# Designing a nanobody against Photosystem I reaction center subunit IV

The target is Photosystem I reaction center subunit IV from Cyanophyceae, a small protein on the stromal side of the photosystem; the sequence used may be one domain of it. The binder is a nanobody, a single antibody domain that usually binds through three loops, CDR1, CDR2 and CDR3. Residues are numbered sequentially along each chain, not by an antibody scheme.

Target sequence: MAIQRGAKVRVLRKESYWYRDVGTVAAVDTSGILYPVIVRFDKINYYNINTNNFREDELEVVEEPKPKAKASS

Starting nanobody: DVQLVESGGGLVQPGGSLRLSCAYSGSGITPNSVDWYRQAPGKERELVAGIWFDDDDDADSTNYADSVKGRFTISRDSAKNTVYLQMNSLKPEDTAVYYCNAFIDKDGKYTNYWGQGTQVTVSS

Predicted structure:
């Protein structure tokens, strides 16, 4: 299952500040960059950074995104 | 250049309300998302609420910290390039500097931008 914006994901990258923390997928970049899944975290790191980029295999989906507001159906 | 300016902070009694504004500016930008964080003295900066922009304004996704659900509402007005945080039923523990953080696609690269912060004080 492809990781989508809004999903809750746990970080599996051991060297990450947020290792084993849960963040929310902010965007999935489609331009072909190496680490396309951008995850936002509730707590910031020691440099006041609240996001990082990951591959899908570095993340475990723990909660699917909420459906969009249903404006047209 | 991208600029974020927070406003609307102030002193308010418990149970009161405030509306914060985060005005974003820059040549032809629309954020991917805007978040509100807050930082109380001696504490880490924490996420309060986020709004994730959709091409259709009615399809925006919102997200809230558990401590503010049901009391705070995040919204946007694209015509004014502004994101709002409506804060109702305010409590002393909501006292903090509130920062907006915008996640913006600029020149094909996503970058976070922070505002300078606006003080909210809830005290009787």
């Amino acid at each position: 299952m492809a990781i989508q914006r809004g999903a809750k994901v746990r970080v599996l990258r051991k060297e990450s500040y947020w290792y084993r923390d849960v963040g929310t997928v902010a965007a999935v970049d489609t331009s072909g960059i190496l680490y396309p899944v951008i995850v936002r975290f509730d707590k910031i790191n020691y440099y006041n950074i609240n996001t990082n980029n990951f591959r899908e295999d570095e993340l475990e989906v723990v909660e699917e995104p909420k459906p969009k507001a249903k404006a047209s159906s | 250049d991208v600029q974020l300016v927070e406003s609307g902070g102030g002193l308010v009694q418990p149970g009161g309300s405030l509306r914060l504004s985060c005005a974003y500016s820059g040549s032809g930008i629309t954020p991917n998302s805007v978040d509100w964080y807050r930082q109380a003295p001696g504490k880490e900066r924490e996420l309060v609420a986020g709004i994730w922009f959709d091409d259709d304004d009615d399809a925006d996704s919102t997200n809230y910290a558990d401590s503010v659900k049901g009391r705070f509402t995040i919204s946007r007005d694209s015509a004014k390039n502004t994101v709002y945080l409506q804060m109702n039923s305010l409590k002393p523990e909501d006292t903090a500097v509130y920062y907006c953080n915008a996640f913006i696609d600029k020149d094909g690269k996503y970058t976070n931008y922070w505002g300078q912060g606006t003080q909210v004080t809830v005290s009787s």

The structures and the binding outcomes described here all come from a prediction model; none has been measured.

The site considered here combines strands and loops of the target. The strands supply small or greasy residues (Gly6, Thr24, Val25, Ala26, Ala27, Val28, Ile38, Thr51) and the positively charged Arg40. The surrounding loops add Arg5 and Lys68, also positive, the negative Asp29 and Asp42, and the polar Asn48 and Asn50. The starting nanobody is not placed on the target with any confidence. Each design below is compared with the current lead and replaces it only if it is expected to be a stronger binder.

1. The first design changes tryptophan 52 to phenylalanine, in CDR2 of the nanobody. Because the starting pose is uncertain, no dependable contacts can be listed for the tryptophan. The design is expected to be a stronger binder and becomes the current lead. Phe52 now lies against the target's Arg5, Gly6, Thr24 and Ala26. A smaller aromatic ring may suit this surface better, though without a reliable earlier pose the comparison is limited.

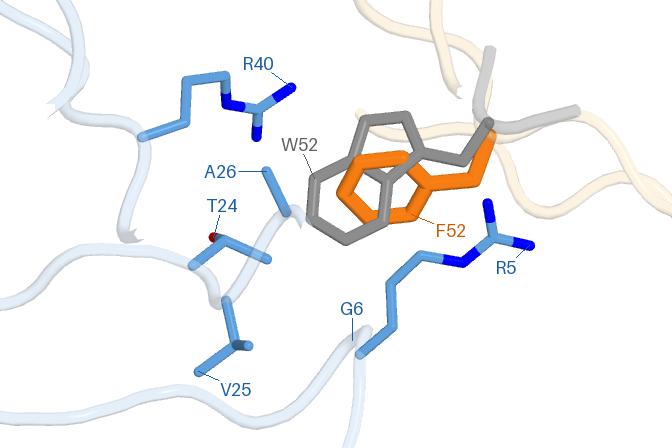
Close-up of tryptophan 52 to phenylalanine, with the old side chain in gray, the new one in orange and target residues, including Arg5, Thr24, Ala26 and Arg40, in blue. Each close-up shows one of several predicted models, with close polar atoms joined by dashes; the text follows the consensus of the predictions, so the two can differ.

2. In CDR3, asparagine 112 hydrogen-bonds to the target's Thr51. The substitution is asparagine 112 to aspartate, nearly the same size but negatively charged. This design is expected to be a far weaker binder, and the current lead stands. The model no longer settles on a placement for the loop residue, so the contact with Thr51 cannot be relied on. The likely problem is the added charge, since little else about the side chain changes.

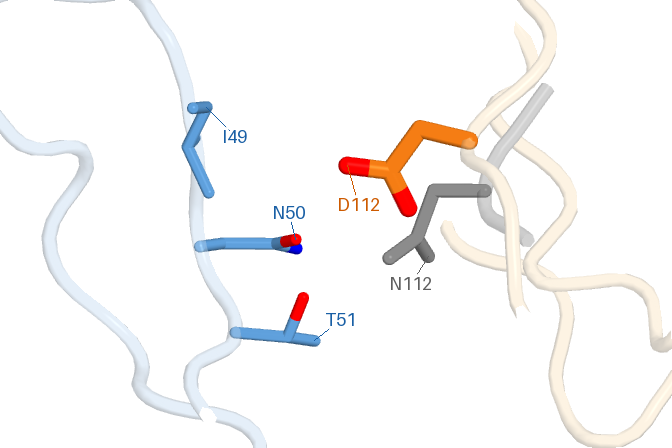
Close-up of asparagine 112 to aspartate, with target residues Ile49, Asn50 and Thr51.

3. Two substitutions come together here: asparagine 32 to isoleucine in CDR1 and phenylalanine 103 to leucine in CDR3. Asn32 hydrogen-bonds to Arg5 through both its backbone and its side chain, and its side chain also reaches the backbone of Ala26; Phe103 covers Ala26, Ala27 and Ile38. The design is expected to bind about as well as the current lead, which is kept. Ile32 retains only the backbone bond to Arg5, and Leu103 just grazes its former neighbors. Phe52 gains contact with Val25 and Arg40, while a salt bridge from the binder's Asp56 to Lys70 disappears. The gains may offset the losses, but the pair cannot be separated.

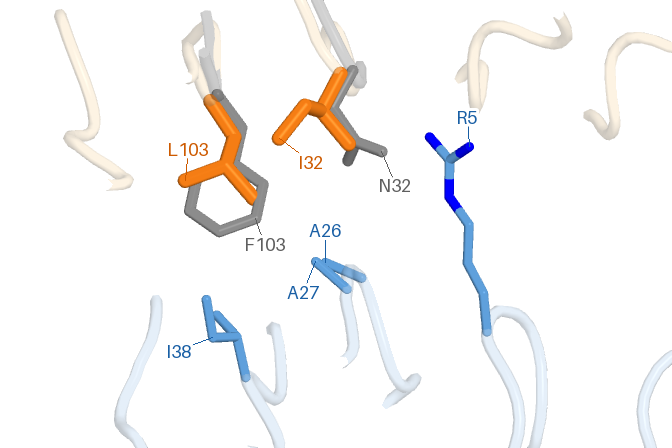
Close-up of asparagine 32 to isoleucine and phenylalanine 103 to leucine, with target residues Arg5, Ala26, Ala27 and Ile38.

4. Phenylalanine 103 to tyrosine adds one hydroxyl group to the ring that, in the current lead, covers the target's Ala26, Ala27 and Ile38. The design is expected to be a weaker binder and is set aside. Tyr103 has no dependable placement in the model. A plausible reason is that the polar hydroxyl is poorly matched to such a nonpolar patch.

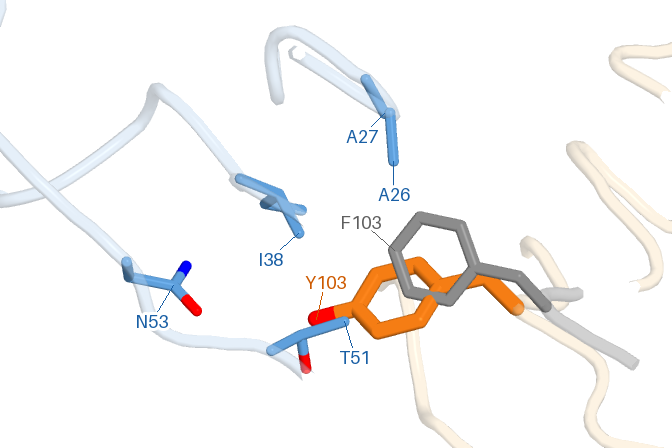
Close-up of phenylalanine 103 to tyrosine, with target residues Ala26, Ala27, Ile38, Thr51 and Asn53.

5. Attention returns to CDR2 with phenylalanine 52 to leucine. The ring being replaced rests on Arg5, Gly6, Thr24 and Ala26. With leucine the design is expected to be a weaker binder, so Phe52 stays in the current lead. The predicted pose becomes unreliable and no contacts can be assigned to Leu52. Leucine is still greasy, which suggests that the flat aromatic ring itself matters here.

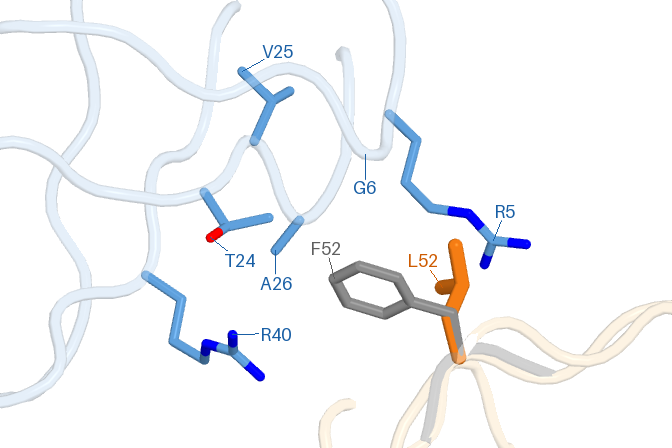
Close-up of phenylalanine 52 to leucine, the variant laid onto the earlier design's pose, with target residues including Arg5, Thr24, Ala26 and Arg40.

6. This design combines aspartate 35 to asparagine in CDR1 with aspartate 56 to lysine in CDR2. Asp35 forms a salt bridge with Arg40 and lies against it; Asp56 forms one with Lys70. The pair is expected to make a weaker binder, and the current lead is unchanged. Asn35 keeps only a hydrogen bond to Arg40, and Lys56 has no lasting contact. Phe52 newly touches Arg40, but Asn32 loses its hydrogen bond to Arg5. Both substitutions remove a negative charge facing a positive target residue, a likely cost, although their shares cannot be told apart.

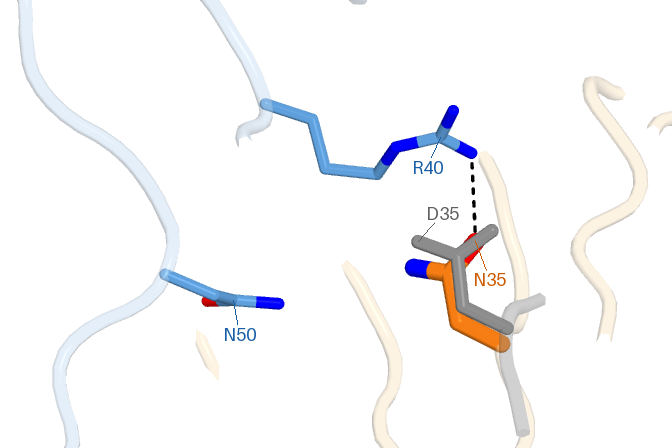
Close-up of aspartate 35 to asparagine, with target residues Arg40 and Asn50.

7. Aspartate 56 to tyrosine is tested alone, again replacing the CDR2 residue that pairs with the target's Lys70. The outcome is essentially level: the design is expected to bind about as well as the current lead, which is retained. Tyr56 makes no lasting contact with the target. The salt bridge to Lys70 therefore seems to contribute little, perhaps because it lies at the margin of the interface.

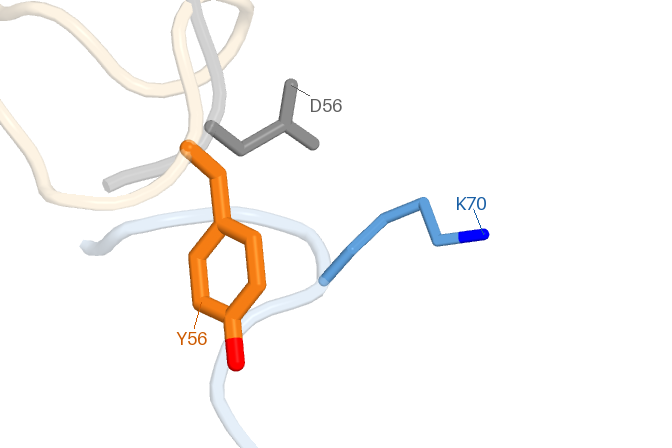
Close-up of aspartate 56 to tyrosine, with target residue Lys70.

8. Aspartate 105 to arginine reverses a charge in CDR3, at a position with no lasting contact to the target. The design is expected to be a stronger binder and takes over as the current lead. Arg105 does not touch the target steadily either, so the contacts do not explain the gain.

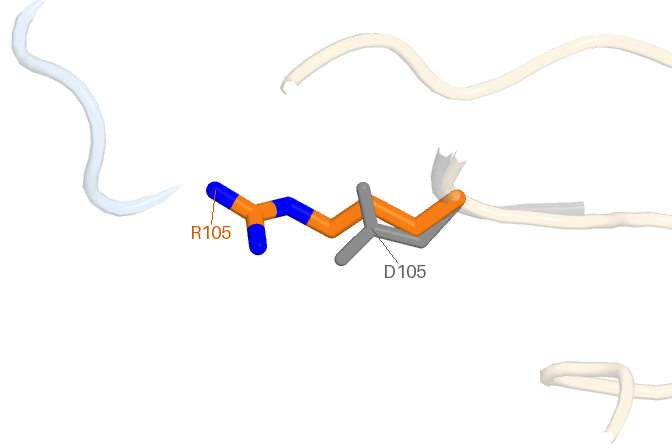
Close-up of aspartate 105 to arginine, where no target residue is close enough to be drawn.

9. Two CDR2 substitutions are paired: phenylalanine 52 to isoleucine and aspartate 58 to asparagine. Phe52 covers Arg5, Thr24 and Ala26, whereas Asp58 has no lasting contact. The design is expected to be a far weaker binder, and the current lead remains. Neither new residue has a trustworthy placement. Loss of the aromatic ring is the likelier cause, in keeping with the leucine variant, but Asn58 cannot be cleared of blame.

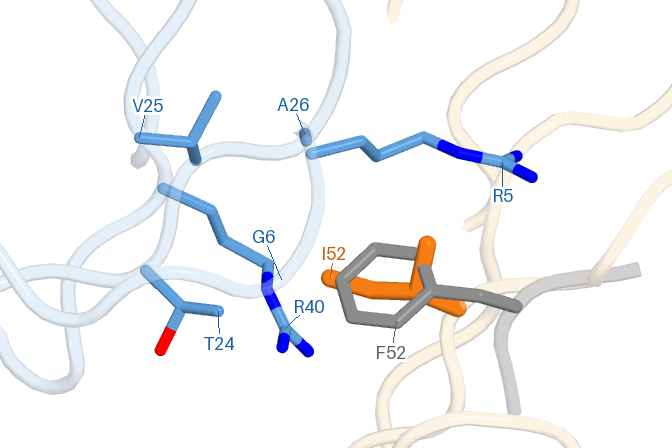
Close-up of phenylalanine 52 to isoleucine, with target residues including Arg5, Thr24, Ala26 and Arg40.

10. Here serine 33 to phenylalanine in CDR1 joins aspartate 54 to tyrosine in CDR2. Ser33 touches nothing steadily, while Asp54 forms a salt bridge with the target's Lys68. The design is expected to be a stronger binder and becomes the current lead. Phe33 fills in against Ala26, Arg40 and Thr51, and Tyr54 exchanges its predecessor's charge pairing for contact along Lys68. Asp35 gains a hydrogen bond to Asn50, while Tyr37 and Leu47 in the framework each lose a contact. The added aromatic surface probably helps, but the pair must share the credit.

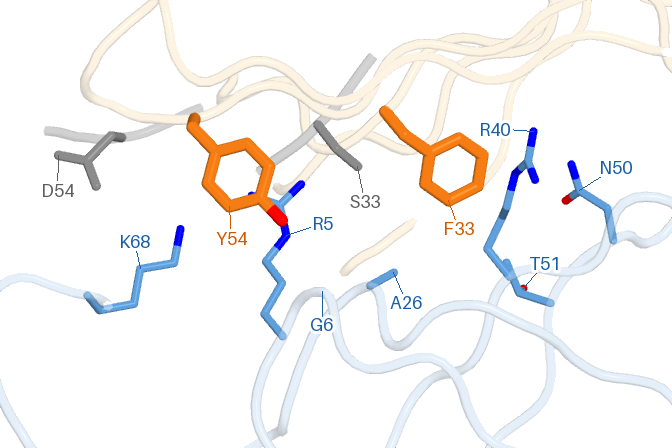
Close-up of serine 33 to phenylalanine and aspartate 54 to tyrosine, with target residues including Ala26, Arg40, Thr51 and Lys68.

11. Aspartate 35 to glutamate lengthens an acidic side chain in CDR1, and tyrosine 54 to aspartate restores the original CDR2 residue. Asp35 holds Arg40 by a salt bridge and Asn50 by a hydrogen bond; Tyr54 lies against Lys68. Together they are expected to give a far weaker binder, and the current lead holds. Yet Glu35 keeps both of its predecessor's interactions, and Asp54 both touches Lys68 and pairs with its charge. The listed contacts do not account for so large a loss.

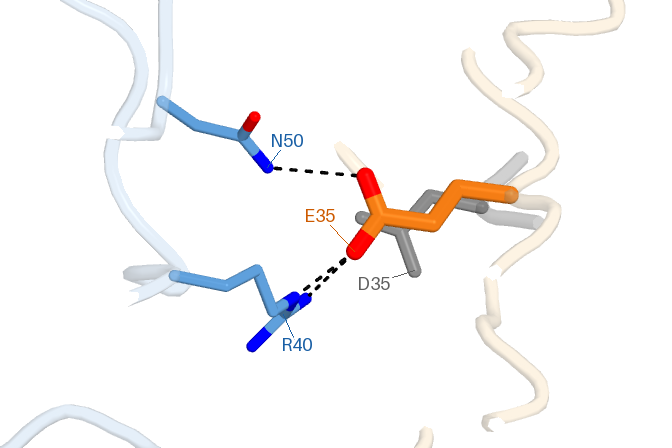
Close-up of aspartate 35 to glutamate, with target residues Arg40 and Asn50.

12. Tyrosine 110 to arginine alters the CDR3 residue that sits against the target's Ala27 and Ile38. This design is expected to be a weaker binder and is not carried forward. Arg110 does form a salt bridge with Asp29 and still touches Ile38, but contact with Ala27 is lost. Elsewhere, Asn32 loses its hydrogen bond to Arg5 and Phe103 its contact with Ala26, while Asp58 gains Lys68. The new charge pairing apparently does not repay these losses in this sequence.

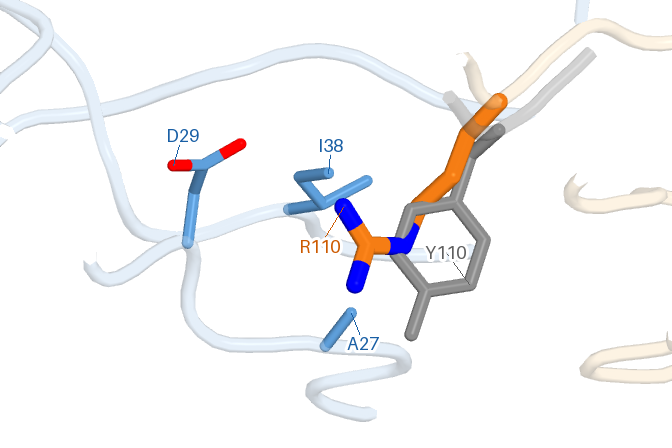
Close-up of tyrosine 110 to arginine, with target residues Ala27, Asp29 and Ile38.

13. Two phenylalanines become leucine: phenylalanine 53 in CDR2 and phenylalanine 103 in CDR3. Phe53 contributes a backbone hydrogen bond to Arg5, and Phe103 covers Ala26, Ile38 and Thr51. The design is expected to be a stronger binder and is the new current lead. Leu53 keeps the backbone bond, while Leu103 only skims Ala26, Ala27 and Ile38. Tyr37, Arg45 and Tyr110 gain contacts with Asn50, Asn48 and Asp29 respectively; Asn32 and Trp114 lose some. The contacts do not clearly explain the improvement or show which leucine is responsible.

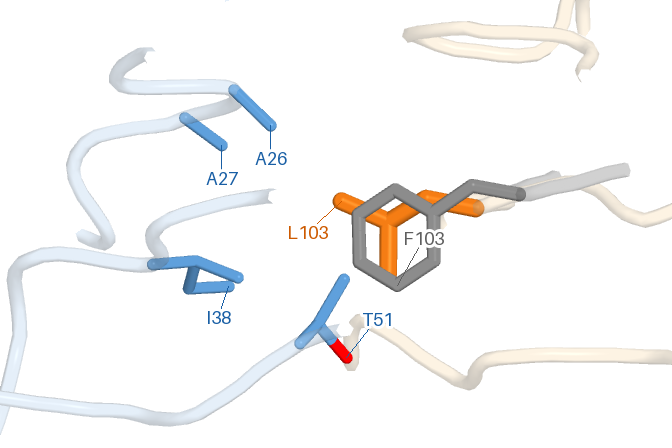
Close-up of phenylalanine 103 to leucine, with target residues Ala26, Ala27, Ile38 and Thr51.

14. Asparagine 112 to arginine revisits the CDR3 residue that hydrogen-bonds to the target's Asn50 and Thr51. The design is expected to be a far weaker binder, leaving the current lead in place. Arg112 nevertheless retains both hydrogen bonds and adds contact with Ile49 and Thr51, while Tyr37 loses Asn50. The contacts alone would not predict such a drop; perhaps a charged side chain is unwelcome here, as aspartate also was.

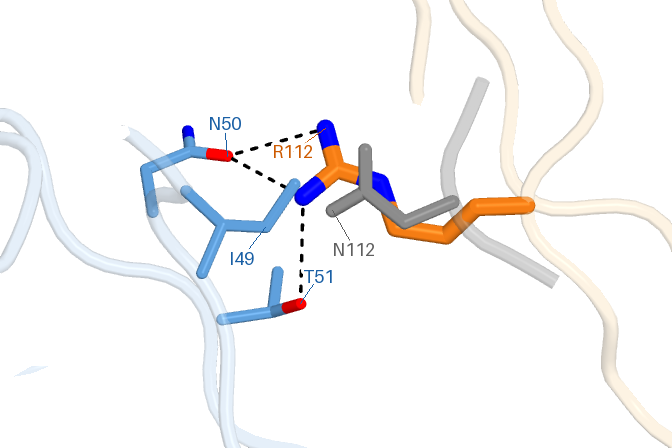
Close-up of asparagine 112 to arginine, with target residues Ile49, Asn50 and Thr51.

15. Tyrosine 54 to histidine keeps a ring in CDR2 but makes it smaller and more polar. Tyr54 lies against Arg5 and Lys70 in the current lead. The substitution is expected to give a weaker binder and is dropped. His54 still meets Arg5 but no longer reaches Lys70. Arg45 and Tyr110 also lose contacts, while Asn32, Tyr37 and Phe52 gain some. Tyrosine's larger ring is probably better suited to covering the long, positive side chains here.

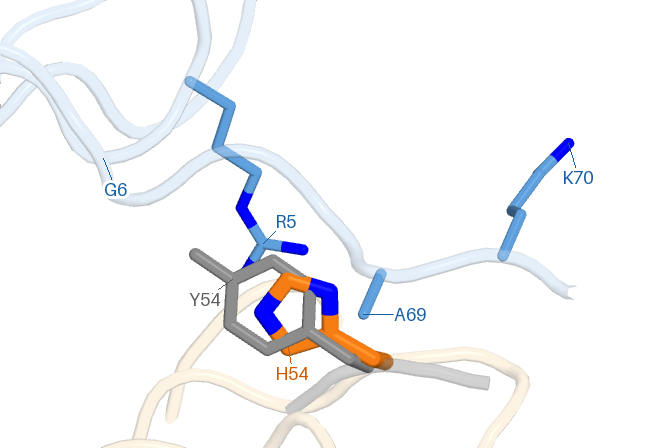
Close-up of tyrosine 54 to histidine, with target residues Arg5, Gly6, Ala69 and Lys70.

16. Asparagine 32 to leucine in CDR1 is combined with tyrosine 110 to arginine in CDR3. Asn32 touches Arg5, bonds to it through its backbone, and reaches the backbone of Ala26 with its side chain; Tyr110 covers Ala27, Asp29 and Ile38. The design is expected to be a stronger binder and becomes the current lead. Leu32 keeps its Arg5 contacts but loses the bond to Ala26. Arg110 stays against Ala27 and Ile38 and forms a salt bridge with Asp29. That opposite-charge pairing may help, but it did not suffice when arginine was tried alone in an earlier lead, so the surrounding sequence seems to matter.

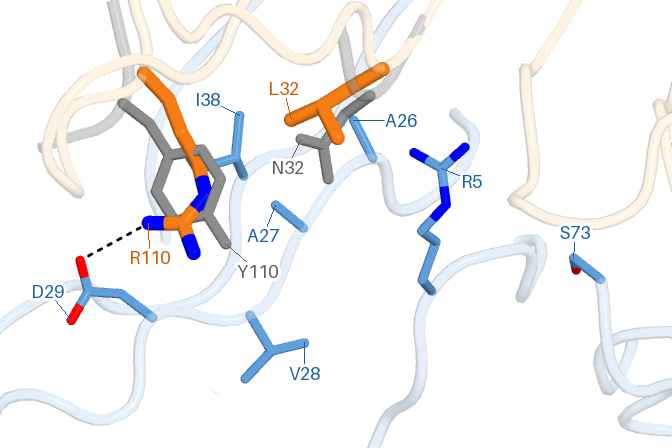
Close-up of tyrosine 110 to arginine and asparagine 32 to leucine, with target residues including Arg5, Ala27, Asp29 and Ile38.

17. Phenylalanine 52 to threonine puts a small, polar side chain where the CDR2 ring covers Thr24, Val25, Ala26 and Arg40. The design is expected to be a far weaker binder, and Phe52 is kept. Thr52 retains only a hydrogen bond to Arg40. Asn112 gains one to Thr51, but Asp35 loses Asn50 and Asn63 loses Arg40. Threonine is probably too small to cover this part of the target.

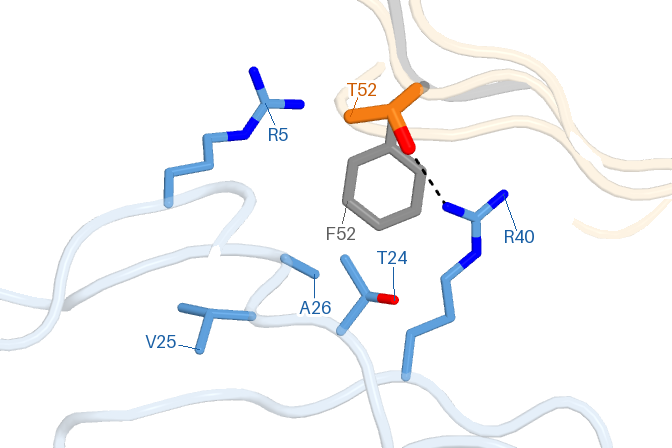
Close-up of phenylalanine 52 to threonine, with target residues Arg5, Thr24, Val25, Ala26 and Arg40.

18. The next pair is aspartate 35 to leucine in CDR1 and alanine 59 to tyrosine in CDR2. Asp35 forms the salt bridge with Arg40 and the hydrogen bond to Asn50, while Ala59 touches Lys68. The design is expected to be a far weaker binder, and the current lead is unchanged. Neither new side chain is reliably placed. Leucine cannot pair with Arg40's charge, a likely part of the loss, though the bulkier residue 59 may also contribute.

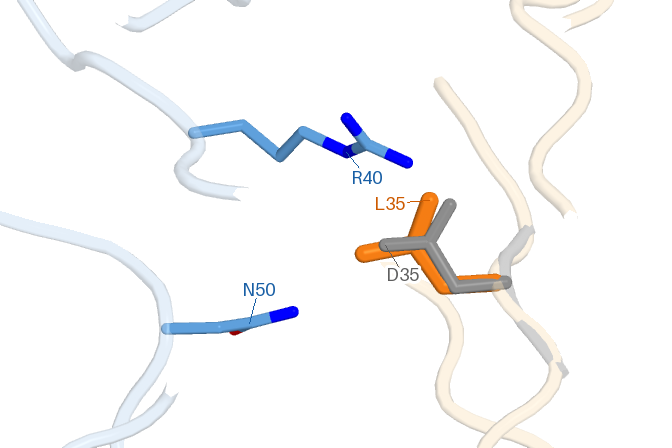
Close-up of aspartate 35 to leucine, the variant laid onto the earlier design's pose, with target residues Arg40 and Asn50.

19. Alanine 59 to tryptophan in CDR2 is joined by arginine 110 to tyrosine in CDR3. Ala59 touches Lys68; Arg110 covers Ala27 and Ile38 and pairs with Asp29. This design is expected to be a weaker binder, so the current lead is retained. Trp59 still meets Lys68, and Tyr110 touches Ala27, Asp29 and Ile38 without the salt bridge. Tyr37 also loses its hydrogen bonds to the backbones of Phe41 and Asp42. The lost charge pairing may matter, but the two substitutions cannot be separated.

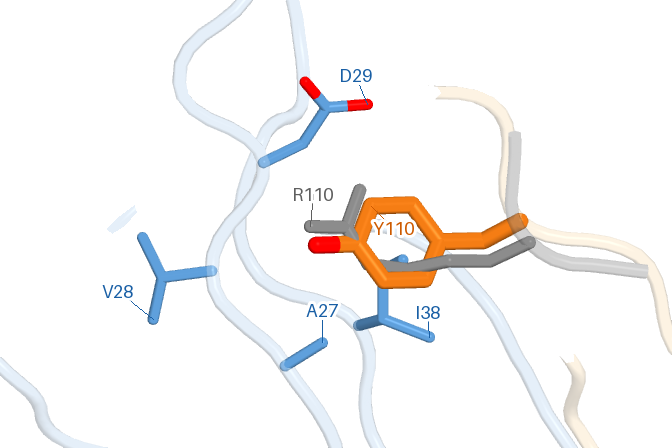
Close-up of arginine 110 to tyrosine, with target residues Ala27, Val28, Asp29 and Ile38.

The best design overall is therefore the one that introduced Leu32 and Arg110. It is expected to be a far stronger binder than the starting nanobody, and its interface is predicted with confidence.

Final nanobody: DVQLVESGGGLVQPGGSLRLSCAYSGSGITPLFVDWYRQAPGKERELVAGIFLYDDDDADSTNYADSVKGRFTISRDSAKNTVYLQMNSLKPEDTAVYYCNALIRKDGKRTNYWGQGTQVTVSS

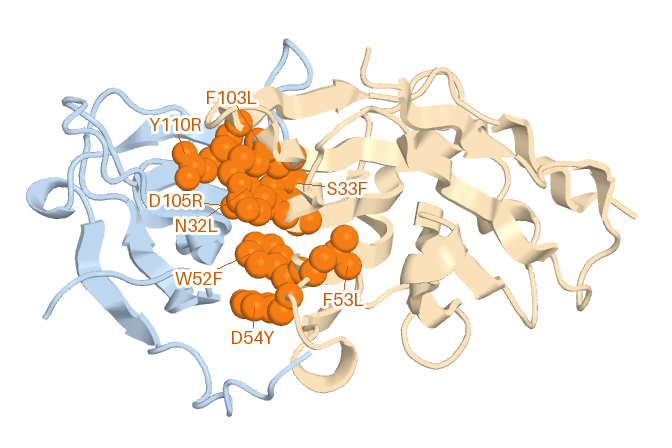
The whole final complex, with the target in pale blue, the binder in pale orange and the side chains that differ from the start shown as orange spheres.

**What this target wants from a binder**

The predictions favor an aromatic core in CDR2. Phenylalanine at 52 covers Thr24, Val25, Ala26 and Arg40; leucine and threonine are each predicted to weaken binding on their own, and isoleucine does so alongside a second change. Tyrosine at 54, over Arg5 and Lys68, is favored over histidine. Phe33 adds cover on Ala26, Arg40 and Thr51, although its benefit was never separated from that of Tyr54.

Around this core, polar groups need to match the target. Aspartate at 35 answers Arg40 and Asn50, and every replacement tried is predicted to do worse, always with a second substitution present. Asparagine at 112 is best left neutral, since both aspartate and arginine are predicted to be strongly harmful. Arginine at 110 can pair with Asp29, but its value appears to depend on the rest of the sequence.

Other positions are more forgiving or less clear. Leucine is accepted at 103, where tyrosine is not, and the salt bridge from Asp56 seems dispensable. Leu32 and Leu53 sit in favored designs while keeping backbone bonds to Arg5, but neither was tested alone. Large aromatics at 59 appear only in weaker designs, again never alone. Arg105 is favored without any contact to explain it. The predictions thus advise keeping the ring at 52, the acid at 35 and the neutral amide at 112, and not judging a substitution by its contacts alone.